User: A lone tryptophan sits on a strand at the binding site of my target, the ribosome-associated translation inhibitor RaiA.

Target: MQINLKTTNIQITPQTRDYAERKVNSLEKFILGMDESVQAWVELEKTTNHHQKGDIYRAEIQIRIPHYNRGARAEATHESLNEAIDDAHDEMKIELEKIKDKKISLARRGARLFKKFIPFLK

Starting antibody Fv: VH: EVQLVQSGAEVKKPGSSVKVSCKASGGTISNAEISWVRQAPGQGLEWMGGITPNLARINYAQKFQGRVTITADESTSTAYMELSSLRSEDTAVYYCARQLTWGNREVSWGQGTLVTVSS VL: NFMLTQPHSVSESPGKTVTISCTRSSGKIFEFSVYWYQQRPGSAPTTVIYRGNLRPSGVPDRFSGSIDSSSNSASLTISGLKTEDEADYYCQSSTFSWEYQVFGGGTKLTVL

Computed backbone of the complex, before any changes:
Amino acid sequence: MQINLKTTNIQITPQTRDYAERKVNSLEKFILGMDESVQAWVELEKTTNHHQKGDIYRAEIQIRIPHYNRGARAEATHESLNEAIDDAHDEMKIELEKIKDKKISLARRGARLFKKFIPFLK
Amino acid sequence: EVQLVQSGAEVKKPGSSVKVSCKASGGTISNAEISWVRQAPGQGLEWMGGITPNLARINYAQKFQGRVTITADESTSTAYMELSSLRSEDTAVYYCARQLTWGNREVSWGQGTLVTVSS
Amino acid sequence: NFMLTQPHSVSESPGKTVTISCTRSSGKIFEFSVYWYQQRPGSAPTTVIYRGNLRPSGVPDRFSGSIDSSSNSASLTISGLKTEDEADYYCQSSTFSWEYQVFGGGTKLTVL
């Protein structure tokens, strides 16, 4: 999948960039009908200045899936950047599985709703 | 840079509905989250819900679930919030707020729309 | 669901430093983005801090945000206080995946 990655308030190594991109690419298997139109946006950030302890890192992943007419967003923070990446990846997997399960359920009813409004689930 | 212009003040009777608009000028809403926030007289800010058109995602605060409908028209760069079954305690200023989902993620606020619900 | 608790009011003299706290009732505050808004009477809110410690264009660097994991709180710090800083201040945070967002109760800052 095409990955757009930026950093905020941090410099990362090529190894860390590779790690983040590999983790995001591993999410492709949770997307039905994966194709070239699927794009991801990844932000890696140092979010706080701790005066008493080390830094806090944030990883955010957004995935846009045009053939779903939908996407997903997840973030996580951790004292380790790689752990923040892992946690954001795991949260995104959960979100993608929810979307996939909802699409399967709607397809079984023989009806499909593409609405910009009114979620009917709590 | 981006300006959010909301529709004008409204006076409504209890039991009716109101639909407030929020137009973005100098920017798009397609790659943004548009949130709706209200403030009753003398009270704090209260999140009602939000829409992210590029993600086809809408979320509502539990308190407003079933009474609020948030929509967007990307072609006019306008978001809408409709609140039904109005009560006197719904008298408030209603704000929209916009945050890009990518790039510079500063939050911009609309000027507010006063909705008065009175008998 | 969670709550964000702020002090009802704080006051300080011009030129001094004030800190406004925002304590999260459940979940670790550092796991979520924190925003800070300033609101003058009769005006719409404006953003002074987004995503923990970032300032929008035009917000002076005397405004800063921080996180304290031990007290599970965020703080807005305003140094070199000016009379125009007198306003209400709100913090905001969310749940995972931004399914639900919460404002703090607000803090009235008086500059004496």

Model: Structures and binding changes here are computed, not measured, reflecting how a model judges each variant's interface. Numbering is sequential along each chain. Binder residues carry VH or VL, and the rest are RaiA's. Each round is compared with the parent, the best design so far.

User: Imagine changing only VH N54->I. How does affinity compare?

Model: Predicted affinity is higher, making this the parent. Both side chains rest against R64 from CDR-H2, but isoleucine probably suits that arginine's hydrocarbon stem better.

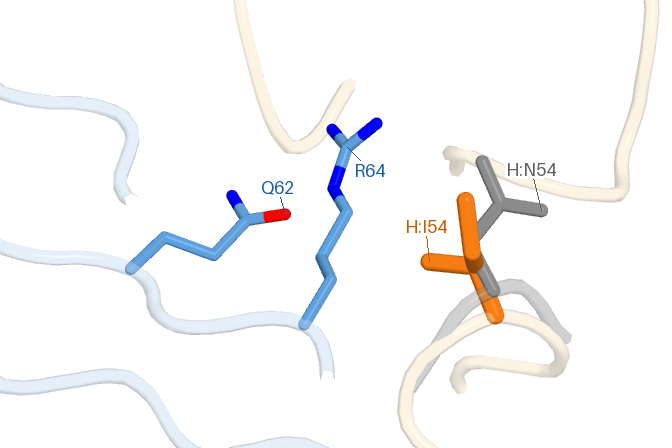
VH N54->I near Q62 and R64, with the old side chain gray, the new one orange and target residues blue. Each close-up shows one of several predicted models, with close polar atoms joined by dashes; the discussion ignores those that don't recur across predictions.

User: Would VL L54->N + VL E99->S bind less well?

Model: No, it is predicted to bind better, and both mutations stay. VL 54 only grazes E45 either way, and VL 99 has no stable contact in parent or variant. Elsewhere, VL F30 meets H78, and VL E31 gains a backbone hydrogen bond with T77 while nearing the like-charged D87. Neither mutation can be credited alone.

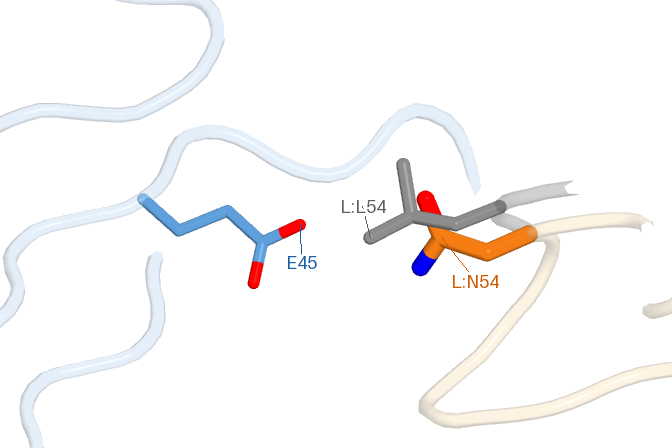
VL L54->N beside E45.

User: How does VL N53->T alter recognition?

Model: Predicted recognition worsens, so the parent stands. Asparagine brushes T48, whereas threonine lies against T48 and N49 and hydrogen-bonds to the T47 backbone. VH R57 gains a salt bridge to E95, while VL S69 loses its bond to H50. These contacts don't readily explain the decline.

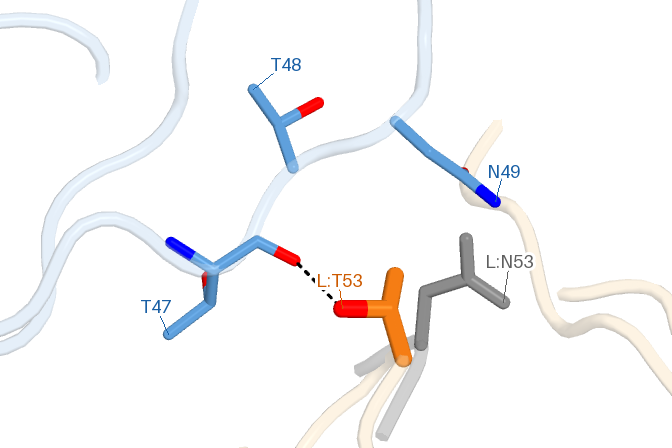
VL N53->T with T47, T48 and N49.

User: Does VL W98->G improve recognition?

Model: Yes, modelled recognition improves, and glycine is kept. The tryptophan leans on R73 and E75, hydrogen-bonding to the latter, while glycine hardly reaches R73. Lost contacts don't explain a gain, though CDR-L3 may settle more easily without the bulky ring.

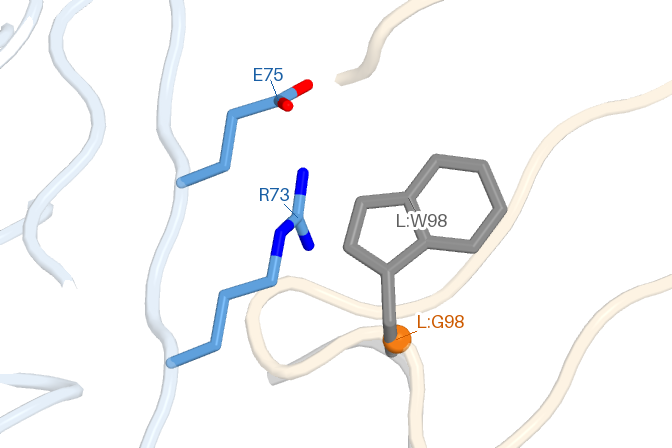
VL W98->G beside R73 and E75.

User: Suppose the parent carries VH R105->K + VL G52->L. What happens to affinity?

Model: Predicted affinity is roughly unchanged, and neither is adopted. Lysine preserves the positive charge and the salt bridges to E43 and E60. Leucine reaches T47, I56 and T77, where glycine only skims T48, but the pair brings no net benefit.

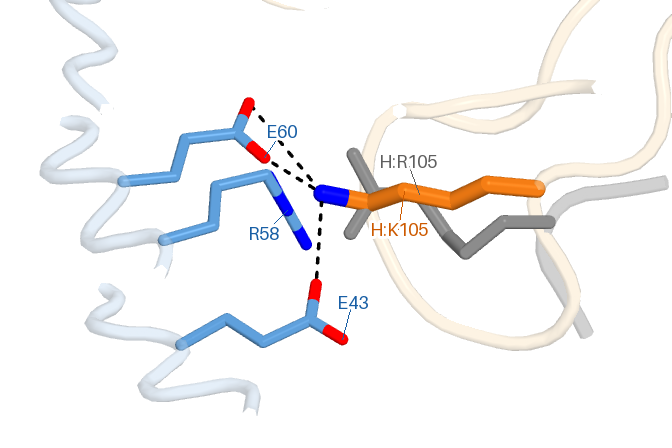
VH R105->K among E43, R58 and E60.

User: Would VH L55->Q + VL G52->L weaken binding?

Model: Yes, predicted binding is far weaker, so both are dropped. VH 55 keeps its backbone bond to G71 but loses contact with Q62, and VL L52 now touches just T47. Since the previous pair tolerates that leucine, suspicion falls on the polar glutamine, though it is never tried alone.

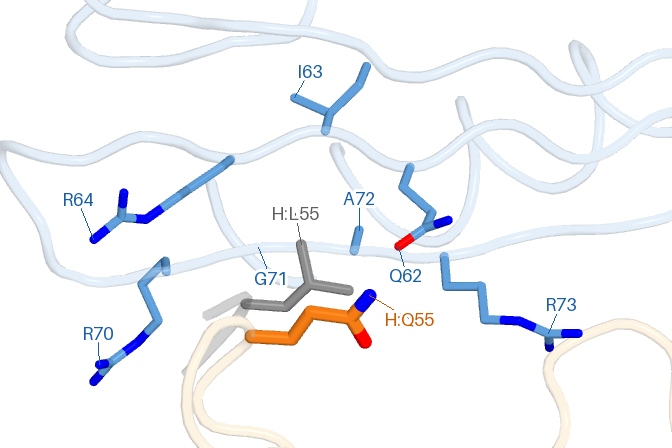
VH L55->Q with Q62, R64, G71 and neighbouring target residues.

User: What does VL N53->Q do to recognition?

Model: Predicted recognition is essentially unchanged, and the parent remains. Both amides sit against T48. The longer glutamine adds a hydrogen bond to the N49 backbone, to no evident advantage.

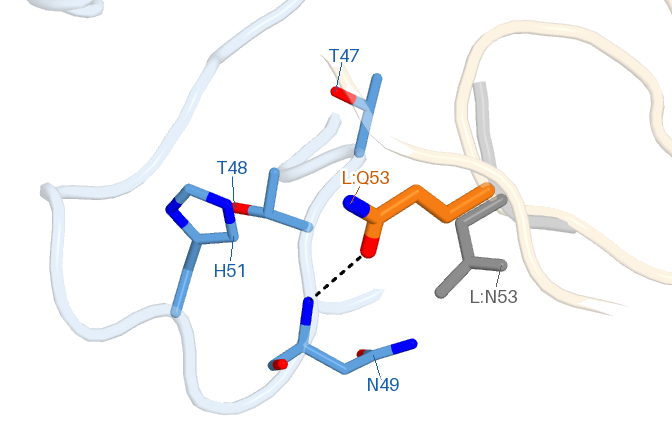
VL N53->Q near target residues T47, T48, N49 and H51.

User: Does VL R51->N + VL G52->R confer better recognition?

Model: No, computed recognition is far worse, and the pair is discarded. VL 51 trades its E45 salt bridge for a hydrogen bond. The new arginine at VL 52 bonds to T77, while VL F30 and VL E31 lose their backbone bonds there. It may be displacing CDR-L1, but the mutations aren't separated.

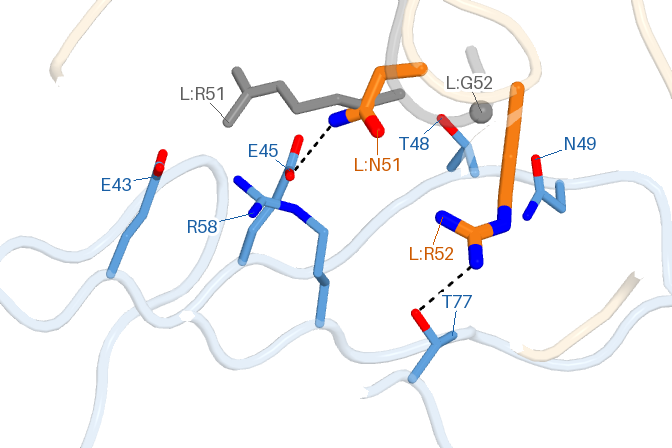
VL R51->N + VL G52->R with E45, R58, T77 and nearby target residues.

User: With VL E31->G as the only difference, how does affinity compare?

Model: Predicted affinity is far lower, so glutamate stays. Its backbone hydrogen-bonds to T77, whereas glycine holds no lasting contact. The binder shifts, and VL F30 lets go of T77 and H78. Glycine's flexibility plausibly unsettles the loop shape that presents those backbone groups.

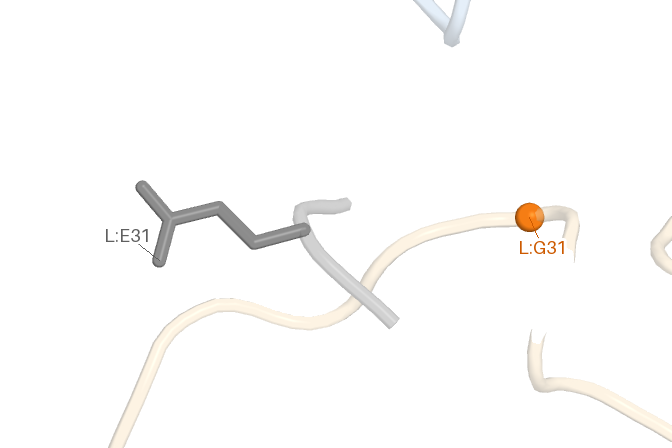
VL E31->G, with the old binder laid onto the new pose and no target residue close enough to draw.

User: Would VH G103->I bind less well?

Model: Yes, it is expected to bind less well, and glycine remains. The glycine backbone hydrogen-bonds to K6, which isoleucine merely brushes. VH W102 picks up a bond to K6 instead, but other contacts lapse, including VH A56 with N69. A branched side chain may fit this part of CDR-H3 poorly.

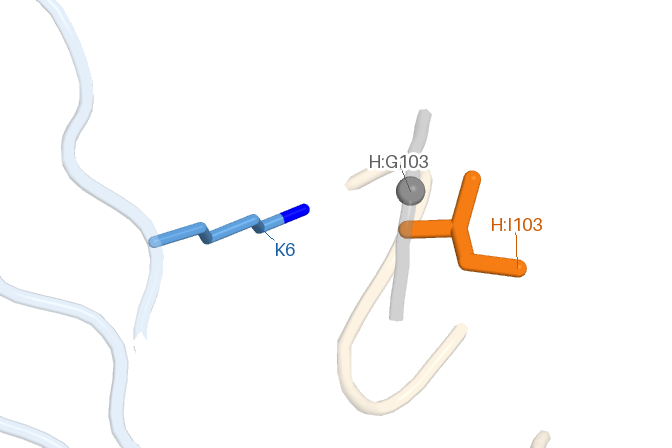
VH G103->I beside K6.

User: How does VH I58->F + VL F96->N affect recognition?

Model: Modelled recognition worsens, and neither is kept. VH 58 has no steady partner before or after. VL 96 retains its backbone pairing with E75 and contact with E91, and adds a bond to E75, but leaves A76. Losing the aromatic ring may matter, although an indirect effect of VH F58 is possible.

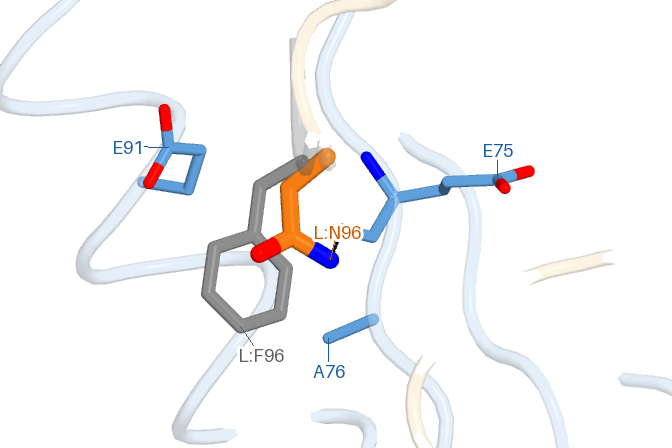
VL F96->N with E75, A76 and E91.

User: Is recognition improved by VL E31->G + VL N53->S?

Model: No, predicted recognition falls sharply, leaving the parent in place. VL 53 moves from T48 to N49, the VL 31 bonds to T77 vanish, and the binder shifts again. The glycine alone causes a large drop, so serine need not be at fault.

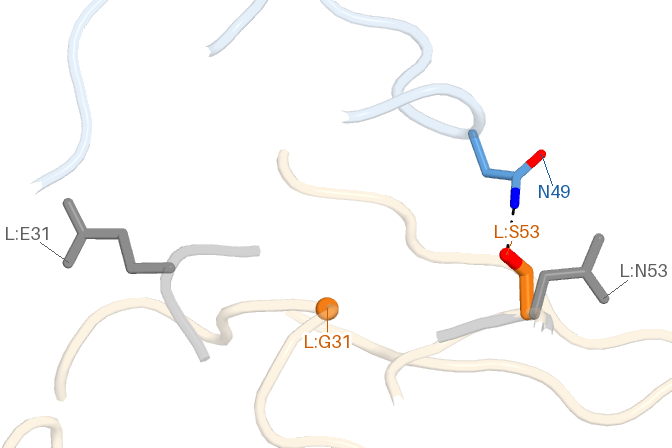
VL E31->G + VL N53->S with N49, the old binder laid onto the new pose.

User: Picture the parent with just VL R51->H. Where does affinity stand?

Model: Predicted affinity is higher, and this becomes the parent. Arginine forms a salt bridge with E45 but presses against the positive R58. Histidine, mostly neutral, gives up the bridge and keeps the R58 contact, probably with less repulsion. Elsewhere, VH I54 and VH T101 engage R64, and VL N54 bonds to N9.

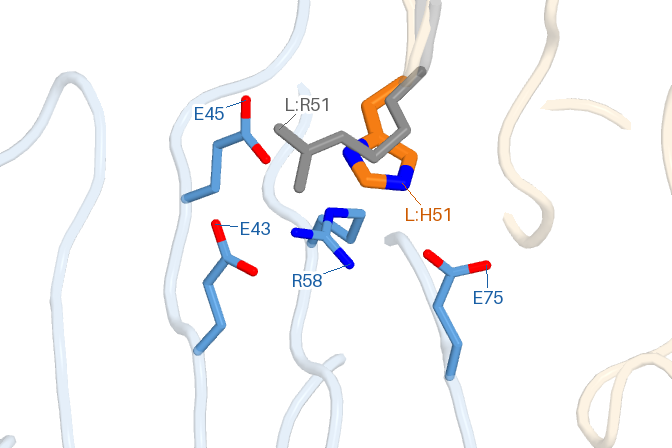
VL R51->H among E43, E45, R58 and E75.

User: Would VH W102->M bind more weakly?

Model: Yes, far more weakly in the prediction, so tryptophan stays. Its broad ring covers L5, K6, V42 and RaiA's lone tryptophan, W41. Methionine reaches only K6 and W41, and the bond from VH G103 to K6 disappears. A slim, flexible chain apparently cannot cover this patch.

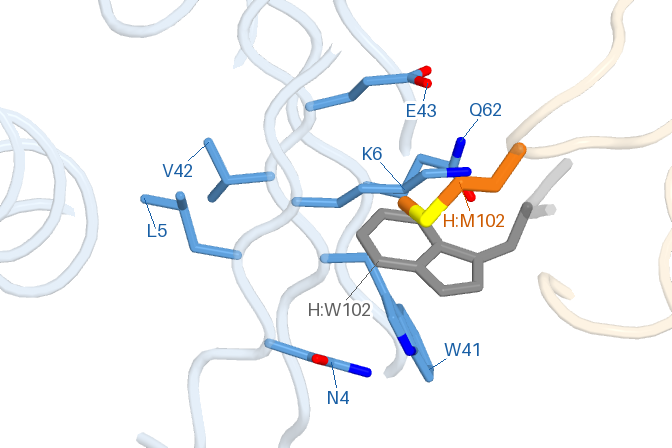
VH W102->M with L5, K6, W41, V42 and surrounding target residues.

User: How does VL F30->T + VL F96->V change recognition?

Model: Predicted recognition worsens greatly, and both are rejected. VL 30 exchanges its hold on T77 and H78 for contact with I56. VL 96 loses A76, E91 and its backbone pairing with E75. Smaller, branched side chains may support these loops poorly, though each mutation's share is unknown.

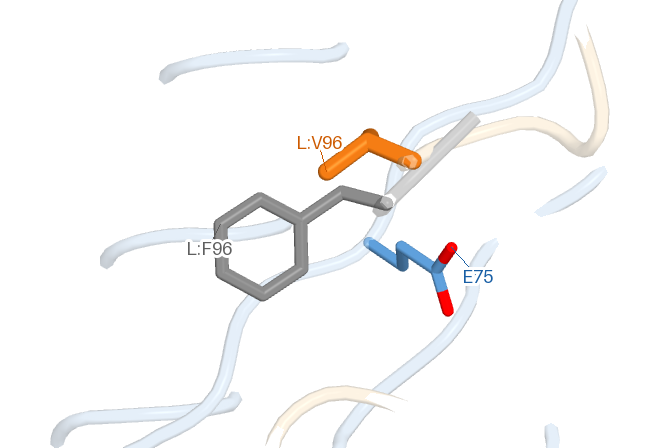
VL F96->V near E75, with the old binder laid onto the new pose.

User: Which design comes out best overall?

Model: The one carrying VH N54->I + VL R51->H + VL L54->N + VL W98->G + VL E99->S. It is predicted to bind far better than the start, with a confidently modelled interface.

Its sequence: VH: EVQLVQSGAEVKKPGSSVKVSCKASGGTISNAEISWVRQAPGQGLEWMGGITPILARINYAQKFQGRVTITADESTSTAYMELSSLRSEDTAVYYCARQLTWGNREVSWGQGTLVTVSS VL: NFMLTQPHSVSESPGKTVTISCTRSSGKIFEFSVYWYQQRPGSAPTTVIYHGNNRPSGVPDRFSGSIDSSSNSASLTISGLKTEDEADYYCQSSTFSGSYQVFGGGTKLTVL

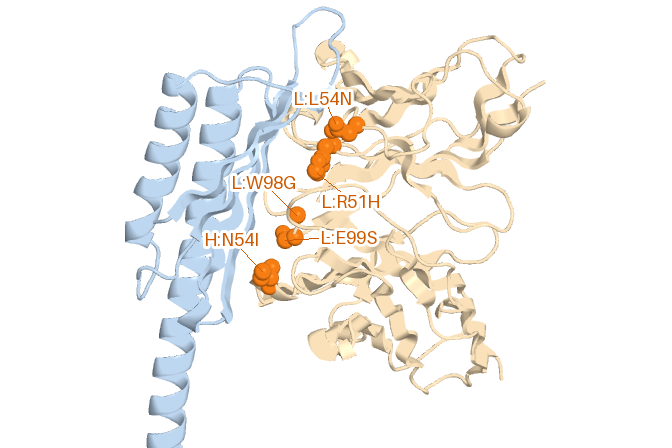
The whole final complex, with the target pale blue, the binder pale orange and side chains that differ from the start as orange spheres.

User: What does this target want from a binder?

Model: The predictions favor a broad aromatic ring at VH 102 against W41, glycine at VH 103 beside K6, and hydrophobic side chains at VH 54 and probably VH 55, near R64 and G71. A positive residue at VH 105 pairs with E43 and E60.

They also favor backbone hydrogen bonds to E75 and T77, supported by glutamate at VL 31 and probably phenylalanines at VL 30 and VL 96. Histidine is preferred to arginine at VL 51, beside R58, and glycine to tryptophan at VL 98. They argue against threonine at VL 53, isoleucine at VH 103 and, most strongly, methionine at VH 102 or changes such as glycine at VL 31 that pull CDR-L1 off T77.